The starting design is an antibody Fv that lies across the helices of bacterial large ribosomal subunit protein uL29.

Target: MKISELRQLPDEDLTIEILKRRESLFKIRFKAANEETQRAGELREMRKDIARMNTILRERTMERSGSPDQEAR

Starting design: VH: EVQLVQSGAEVKKPGSSVKVSCKASGYSFNFLIISWVRQAPGQGLEWMGVIIIGLRKINYAQKFQGRVTITADESTSTAYMELSSLRSEDTAVYYCARLDLIGDEFYYYWGQGTLVTVSS VL: NFMLTQPHSVSESPGKTVTISCTRSSGDIGNHPLQWYQQRPGSAPTTVIYEFDLRASGVPDRFSGSIDSSSNSASLTISGLKTEDEADYYCQSSKGMFTNIVFGGGTKLTVL

Co-folded model of the target and the binder:
């Protein structure tokens, strides 16, 4: 999924999508060794999607709060 | 870095309630998933429930359903666990533990624990 | 729902290797992430292994995790044992993401 498409999702939907991909990553890893090897490209793309969504959420937190560290501390 | 600081030790009478706080320092509070776990003296770890803060979604352990209430306050970056109808067997150290949804490593970091003693 | 069974205690000499088992009573252990926590006396637990075999940050590579589907069990292996490894160890699994979370009974590791 492209970062531009992910940027259109609200925070709650990004949270749901991250959790779905973390669950899928785990399930693929532990079904069988040959299944993990065959699906290595899928695993890589899911990890990239999680990283993209994490970036978007972190950026939105900074934009809403200016400097979240200053507020939290 | 997000740090967890729990409220101080409490001594309670049977039949009362206790509310333990877990302050998460940092700017990622809404991206946290916070579990509550207790440990009676000399005993193992026992899961009580979890809140997915960004979704306001809470799951309770069946054993504690009806006695435990988990809440969160975004304005103070603080999660709470309240246990009602306390008995002597509720004497334990109560831990909060967090996962950071947007962190690189998806595993729990634990608070320091809060001793709750229930005695007559 | 299900139980996770660990040996009550294990012991071994410094420099040696110990393995702590965690057996799931029902359902395939491989269907749900399994974590290992270390708890030193008087301290809060810390994560050492998550998702069966991934090490938490700062955990030495002499700590490793594995799964044995035939026995429906997971294992924590600590090689090159040090006296600082003396602690209680807990496994933890679930029946769904953030639902029905269960800890094993714990294993006291003694380093003699």
């Amino acid at each position: 999924m492209k970062i531009s498409e992910l940027r259109q999702l609200p925070d709650e939907d990004l949270t749901i999508e991250i959790l779905k991909r973390r669950e899928s990553l785990f399930k693929i890893r532990f079904k069988a060794a040959n299944e993990e090897t065959q699906r290595a490209g899928e695993l890589r793309e899911m990890r990239k999607d999680i990283a993209r969504m994490n970036t978007i959420l972190r950026e939105r937190t900074m934009e809403r709060s200016g400097s979240p560290d200053q507020e939290a501390r | 870095e997000v740090q967890l600081v729990q409220s101080g030790a409490e001594v309670k009478k049977p039949g009362s309630s206790v509310k333990v706080s877990c302050k998460a320092s940092g700017y990622s509070f809404n991206f946290l998933i916070i579990s509550w776990v207790r440990q009676a003296p000399g005993q193992g770890l026992e899961w009580m429930g979890v809140i997915i803060i960004g979704l306001r979604k809470i799951n309770y352990a069946q054993k504690f359903q009806g006695r435990v209430t988990i809440t969160a306050d975004e304005s103070t970056s603080t999660a709470y666990m309240e246990l009602s109808s306390l008995r002597s067997e509720d004497t334990a150290v109560y831990y909060c533990a967090r996962l950071d949804l947007i962190g690189d490593e998806f595993y729990y970091y634990w608070g320091q624990g809060t001793l709750v003693t229930v005695s007559s | 729902n299900f139980m996770l069974t660990q040996p009550h205690s294990v012991s071994e000499s410094p420099g040696k290797t110990v393995t702590i088992s965690c057996t799931r009573s029902s359902g395939d252990i491989g269907n749900h992430p399994l974590q290992w926590y270390q708890q030193r006396p008087g301290s809060a637990p810390t994560t050492v292994i998550y998702e069966f075999d991934l090490r938490a940050s700062g955990v030495p590579d002499r700590f490793s995790g594995s799964i044995d589907s035939s026995s429906n069990s997971a294992s924590l292996t600590i090689s090159g044992l040090k006296t600082e490894d003396e602690a209680d160890y807990y496994c933890q699994s679930s029946k769904g993401m953030f639902t029905n979370i269960v800890f094993g009974g714990g294993t006291k590791l003694t380093v003699l």

Numbering is sequential along each chain. Binder residues are marked VH or VL, and unmarked ones belong to the target. VH L55 and VH L101 cover the stretch from E12 to L19, while VH F31 and VH I102 meet around L57. The VL loops reach L19, F26, R29 and F30. All structures and outcomes here come from computational prediction, not measurement.

Each variant is compared with the parent, the best design so far. What happens with VL N31H, where the asparagine grazes F26 and K27?

Result: The ranking hardly moves, and the parent stays. Histidine only brushes F26, so neither side chain seems to contribute much here.

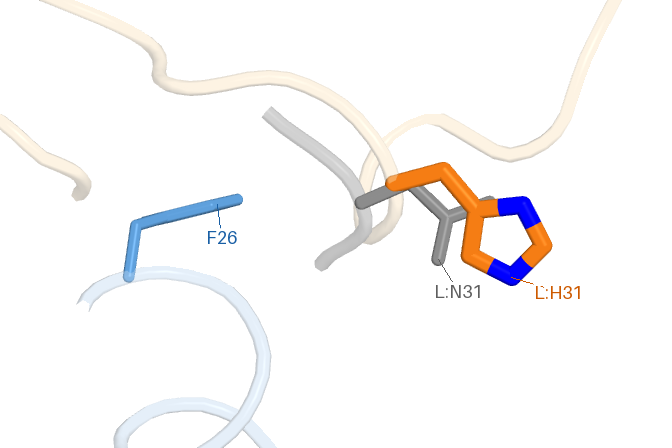
VL N31H beside F26, with the old side chain gray, the new one orange and the target blue. Here and below, any dashes link polar atoms that lie close in one sampled model; a bond that most other predictions lack is treated as absent in the text.

VH G54 just reaches E12, and VH L101 rests on T15, I18 and L19. How do VH G54I and VH L101I fare together?

Result: This variant ranks better and becomes the parent. VH I54 lies against D11 and T15, VH I101 keeps T15 and I18, and VH F106 picks up L19. Filling the space beside glycine plausibly helps, though neither replacement is tested alone.

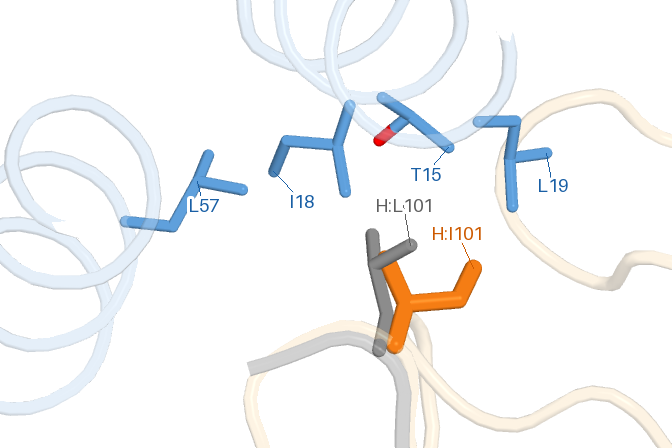
VH L101I among T15, I18, L19 and L57.

VH D104 forms a salt bridge with R58. What does VH D104R do?

Result: It ranks worse. The bridge is gone, and the new arginine merely skims R22. A positive charge probably suits this arginine-rich patch poorly.

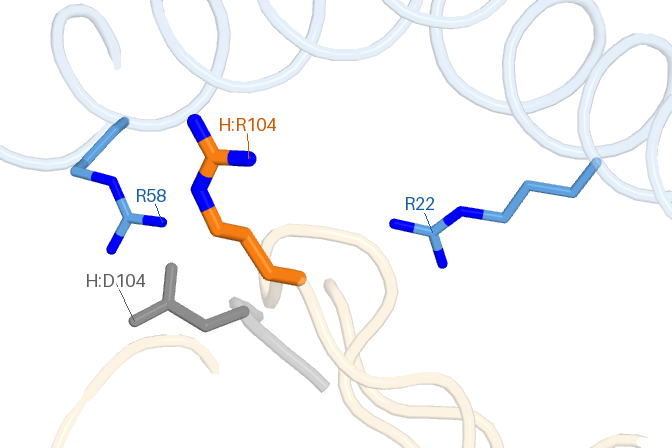
VH D104R with R22 and R58.

VH F31 contacts D11 and L57, VH I102 contacts N54 and L57 with a backbone hydrogen bond to R58, and VL G30 grazes F26 and F30. What follows from VH F31D, VH I102N and VL G30L?

Result: The variant ranks far worse. Although VL L30 meets F30, both VH positions let go of L57, and the bond to R58 disappears. Stripping the hydrophobic cover from L57 is a likely cause.

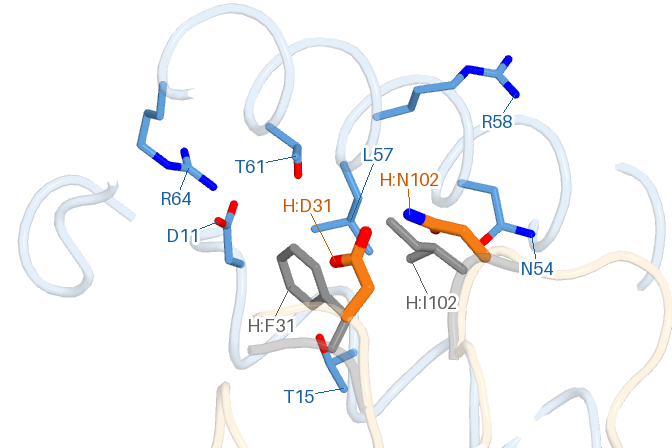
VH I102N and VH F31D near D11, N54, L57, R58 and T61.

VH L55 sits on E12, T15 and I16, VL E51 holds R29 by a salt bridge and a backbone hydrogen bond, and VL L54 brushes R29. What about VH L55Y, VL E51A and VL L54I?

Result: Together they rank far worse, and the binder cannot be placed reliably. Tyrosine may crowd the helix and alanine cannot pair with arginine, but there are no dependable contacts to confirm either explanation.

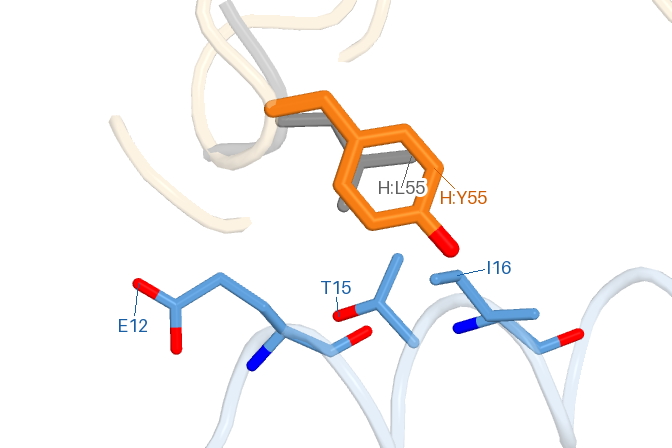
VH L55Y laid onto the parent's pose, beside E12, T15 and I16.

With VH F31 against D11 and L57, and VL F98 against L19, how do VH F31Y and VL F98L compare?

Result: The pair ranks worse. Tyrosine keeps the old contacts and hydrogen bonds to D11 and R64, but VL L98 has no lasting hold on the target. Losing the ring against L19 may outweigh the added bonds.

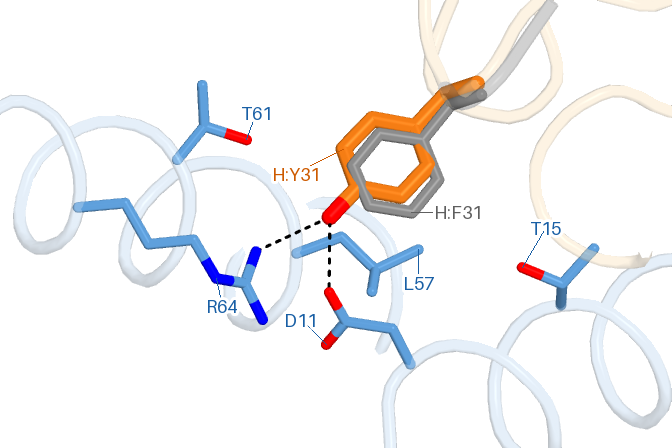
VH F31Y with D11, L57 and R64.

VH Y27 has no stable contact, VH I54 touches D11 and T15, and VH I102 engages N54, L57 and R58. Where do VH Y27Q, VH I54L and VH I102F lead?

Result: This combination ranks worse. VH L54 trades T15 for L57, while VH F102 stays on N54 and L57 without the backbone bond to R58. The altered shapes may seat the loops less snugly, despite remaining hydrophobic.

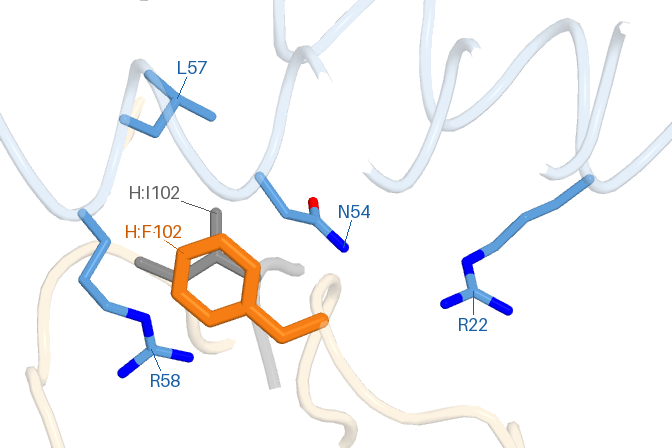
VH I102F among R22, N54, L57 and R58.

VH I101 covers T15 and I18, VH F106 covers L19 and R22, and VL D28 has no regular partner. What is the effect of VH I101N, VH F106Y and VL D28I?

Result: They rank far worse. VH N101 leaves T15 and I18 for L19, VH Y106 retains only R22, and VL I28 stays unengaged. A polar amide is probably a poor match for this largely nonpolar patch.

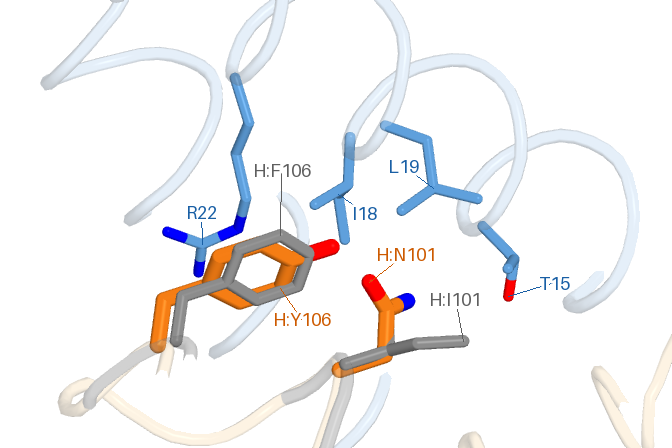
VH I101N and VH F106Y facing T15, I18, L19 and R22.

Suppose VH F31Y and VH I102L alter the residues spanning D11, N54, L57 and R58, while VL G96K replaces a glycine with no settled contact. What then?

Result: The design ranks worse. VH Y31 hydrogen bonds to D11, VH L102 preserves isoleucine's contacts and VL K96 finds no partner. VL M97 slips off R22, but the contacts offer no clear explanation.

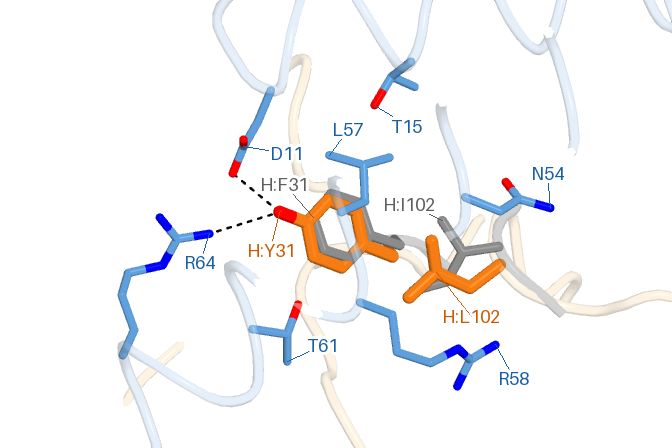
VH F31Y and VH I102L around D11, N54, L57 and R58.

VL F52 lies against the rings of F26 and F30. How does VL F52G turn out?

Result: It ranks better and is carried forward. Glycine scarcely meets those rings, but VL D53 now rests on F30 and VL S69 hydrogen bonds to the F30 backbone. VL E51 switches its salt bridge from R29 to R22. Removing the bulk apparently lets neighboring residues settle against the target.

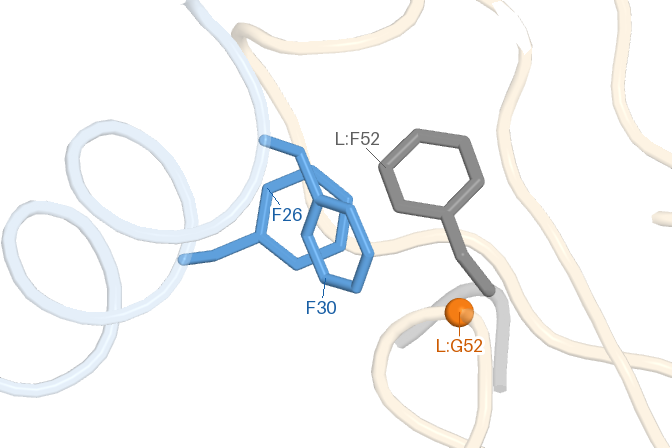
VL F52G next to F26 and F30.

VH F106 leans on L19 and R22, and VL G52 now skims F26 and F30. What comes of VH F106Q with VL G52D?

Result: Against the new parent, this ranks worse. Glutamine hydrogen bonds to R22 but gives up L19, VL D52 meets F26, and VL E51 returns to R29. Reduced hydrophobic contact and a partial reversal of the VL rearrangement could both contribute.

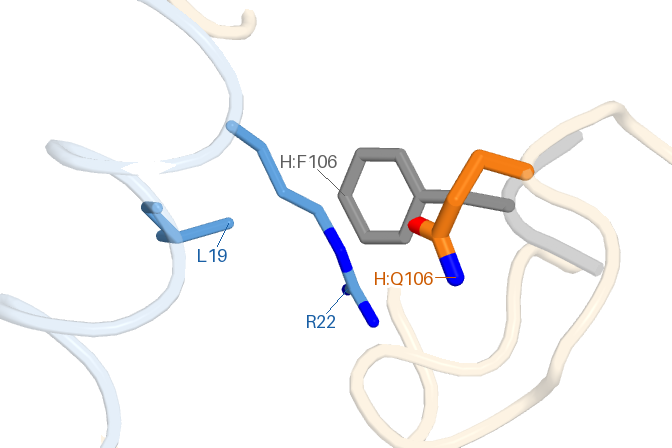
VH F106Q beside L19 and R22.

VH F31 touches L57, VH L55 spans E12, T15 and I16, and VL N31 now contacts K27 and hydrogen bonds to K31. How do VH F31Y, VH L55D and VL N31Y perform?

Result: The variant ranks far worse, with no trustworthy arrangement of the complex. Aspartate might be repelled by E12 and cover I16 poorly, though this is inferred from chemistry alone.

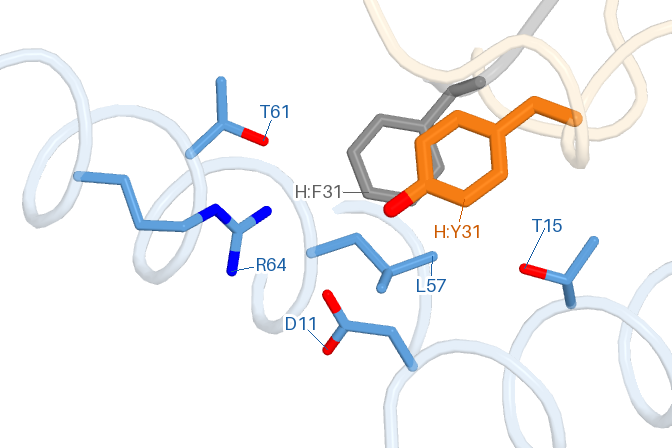
VH F31Y with D11, L57, T61 and R64.

What if VH I101H replaces the isoleucine on T15 and I18, and VH F106W the phenylalanine on L19 and R22?

Result: These replacements rank worse. Tryptophan keeps both partners, while histidine hydrogen bonds to T15 but loses I18. That loss may matter, as may the extra bulk.

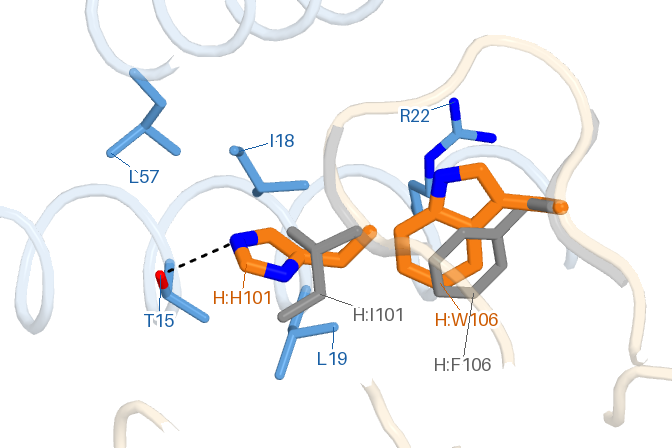
VH I101H and VH F106W near T15, I18, L19 and R22.

VH G26 makes no consistent contact, VL D28 grazes K31, and VL E51 pairs with R22. Where do VH G26Y, VL D28K and VL E51A land?

Result: They rank far worse. VH Y26 and VL K28 find no stable partners, VL A51 touches F30, and VH I102 loses its backbone bond to R58. The missing salt bridge to R22 is a plausible cause, though it is not isolated.

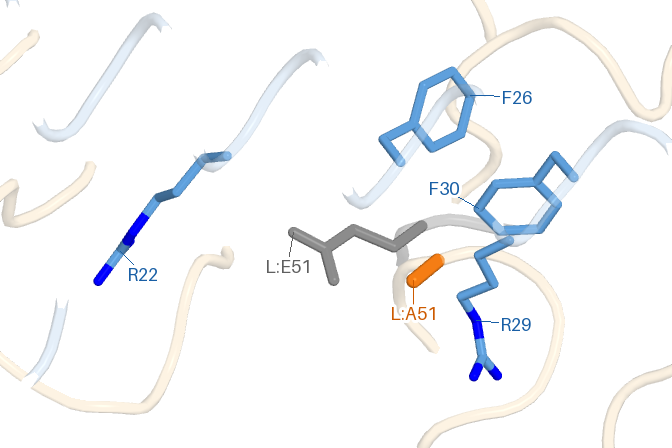
VL E51A with R22, F26, R29 and F30.

VH Y27 now rests on T61, VH I54 on D11 and T15, and VL F98 on L19. What do VH Y27H, VH I54Q and VL F98W bring?

Result: The variant ranks about level, so the parent is kept. Histidine leaves T61, but glutamine and tryptophan retain their predecessors' contacts. Reaching D11 and T15 may matter more than hydrophobicity at VH position 54.

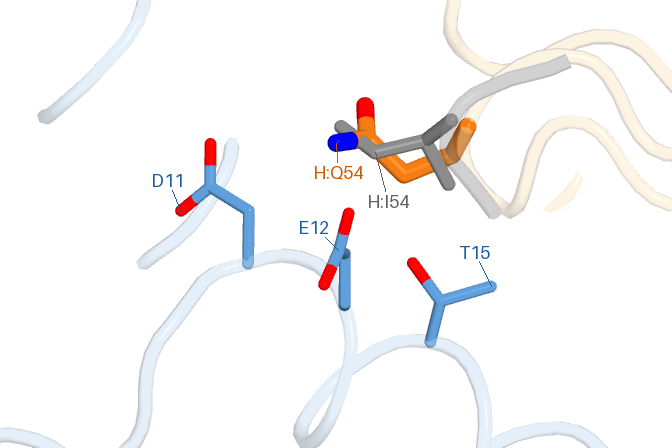
VH I54Q beside D11, E12 and T15.

VH N30 lacks a regular partner, VH I33 brushes L19, and VL D28 just reaches K31. How do VH N30R, VH I33V and VL D28S fare?

Result: This variant ranks better, and all three replacements are kept. VH R30 forms a salt bridge with D11, despite lying near the like-charged R64. VH V33 has no persistent contact, and VL S28 still grazes K31. The new charge pair may explain the gain, but the three effects cannot be separated.

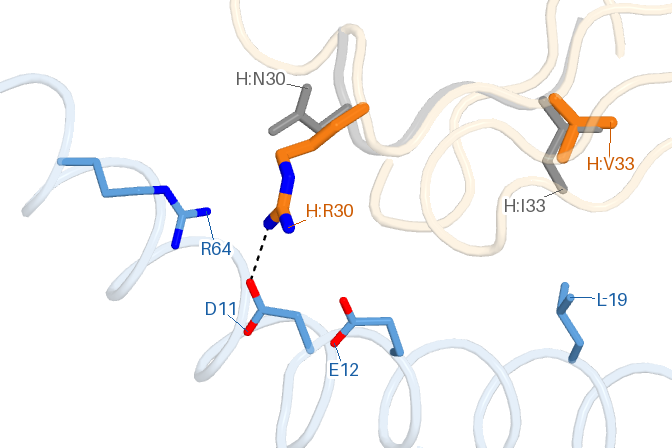
VH N30R and VH I33V with D11, E12, L19 and R64.

That last variant is the best overall and ranks far better than the start. It carries VH N30R, VH I33V, VH G54I, VH L101I, VL D28S and VL F52G.

Final design: VH: EVQLVQSGAEVKKPGSSVKVSCKASGYSFRFLVISWVRQAPGQGLEWMGVIIIILRKINYAQKFQGRVTITADESTSTAYMELSSLRSEDTAVYYCARLDIIGDEFYYYWGQGTLVTVSS VL: NFMLTQPHSVSESPGKTVTISCTRSSGSIGNHPLQWYQQRPGSAPTTVIYEGDLRASGVPDRFSGSIDSSSNSASLTISGLKTEDEADYYCQSSKGMFTNIVFGGGTKLTVL

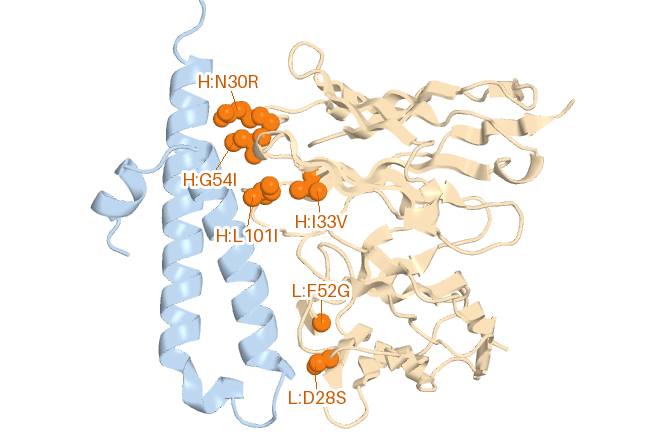
The final complex, with the target pale blue, the binder pale orange and side chains that differ from the start as orange spheres.

Against uL29, the predictions favor a hydrophobic center: VH F31 and VH I102 on L57, VH L55 on I16, VH I101 on T15 and I18, and aromatic rings at VH 106 and VL 98 on L19. Around it, they favor a side chain at VH 54 that reaches D11 and T15, glycine at VL 52, and complementary charges, with VH D104 facing R58, VL E51 facing R22, VL D53 facing R29 and VH R30 facing D11.

They disfavor arginine at VH 104 and phenylalanine at VL 52. With less certainty, since these replacements come in groups, they also argue against removing the acid at VL 51 or putting polar or larger side chains in the hydrophobic center, even ones that add hydrogen bonds.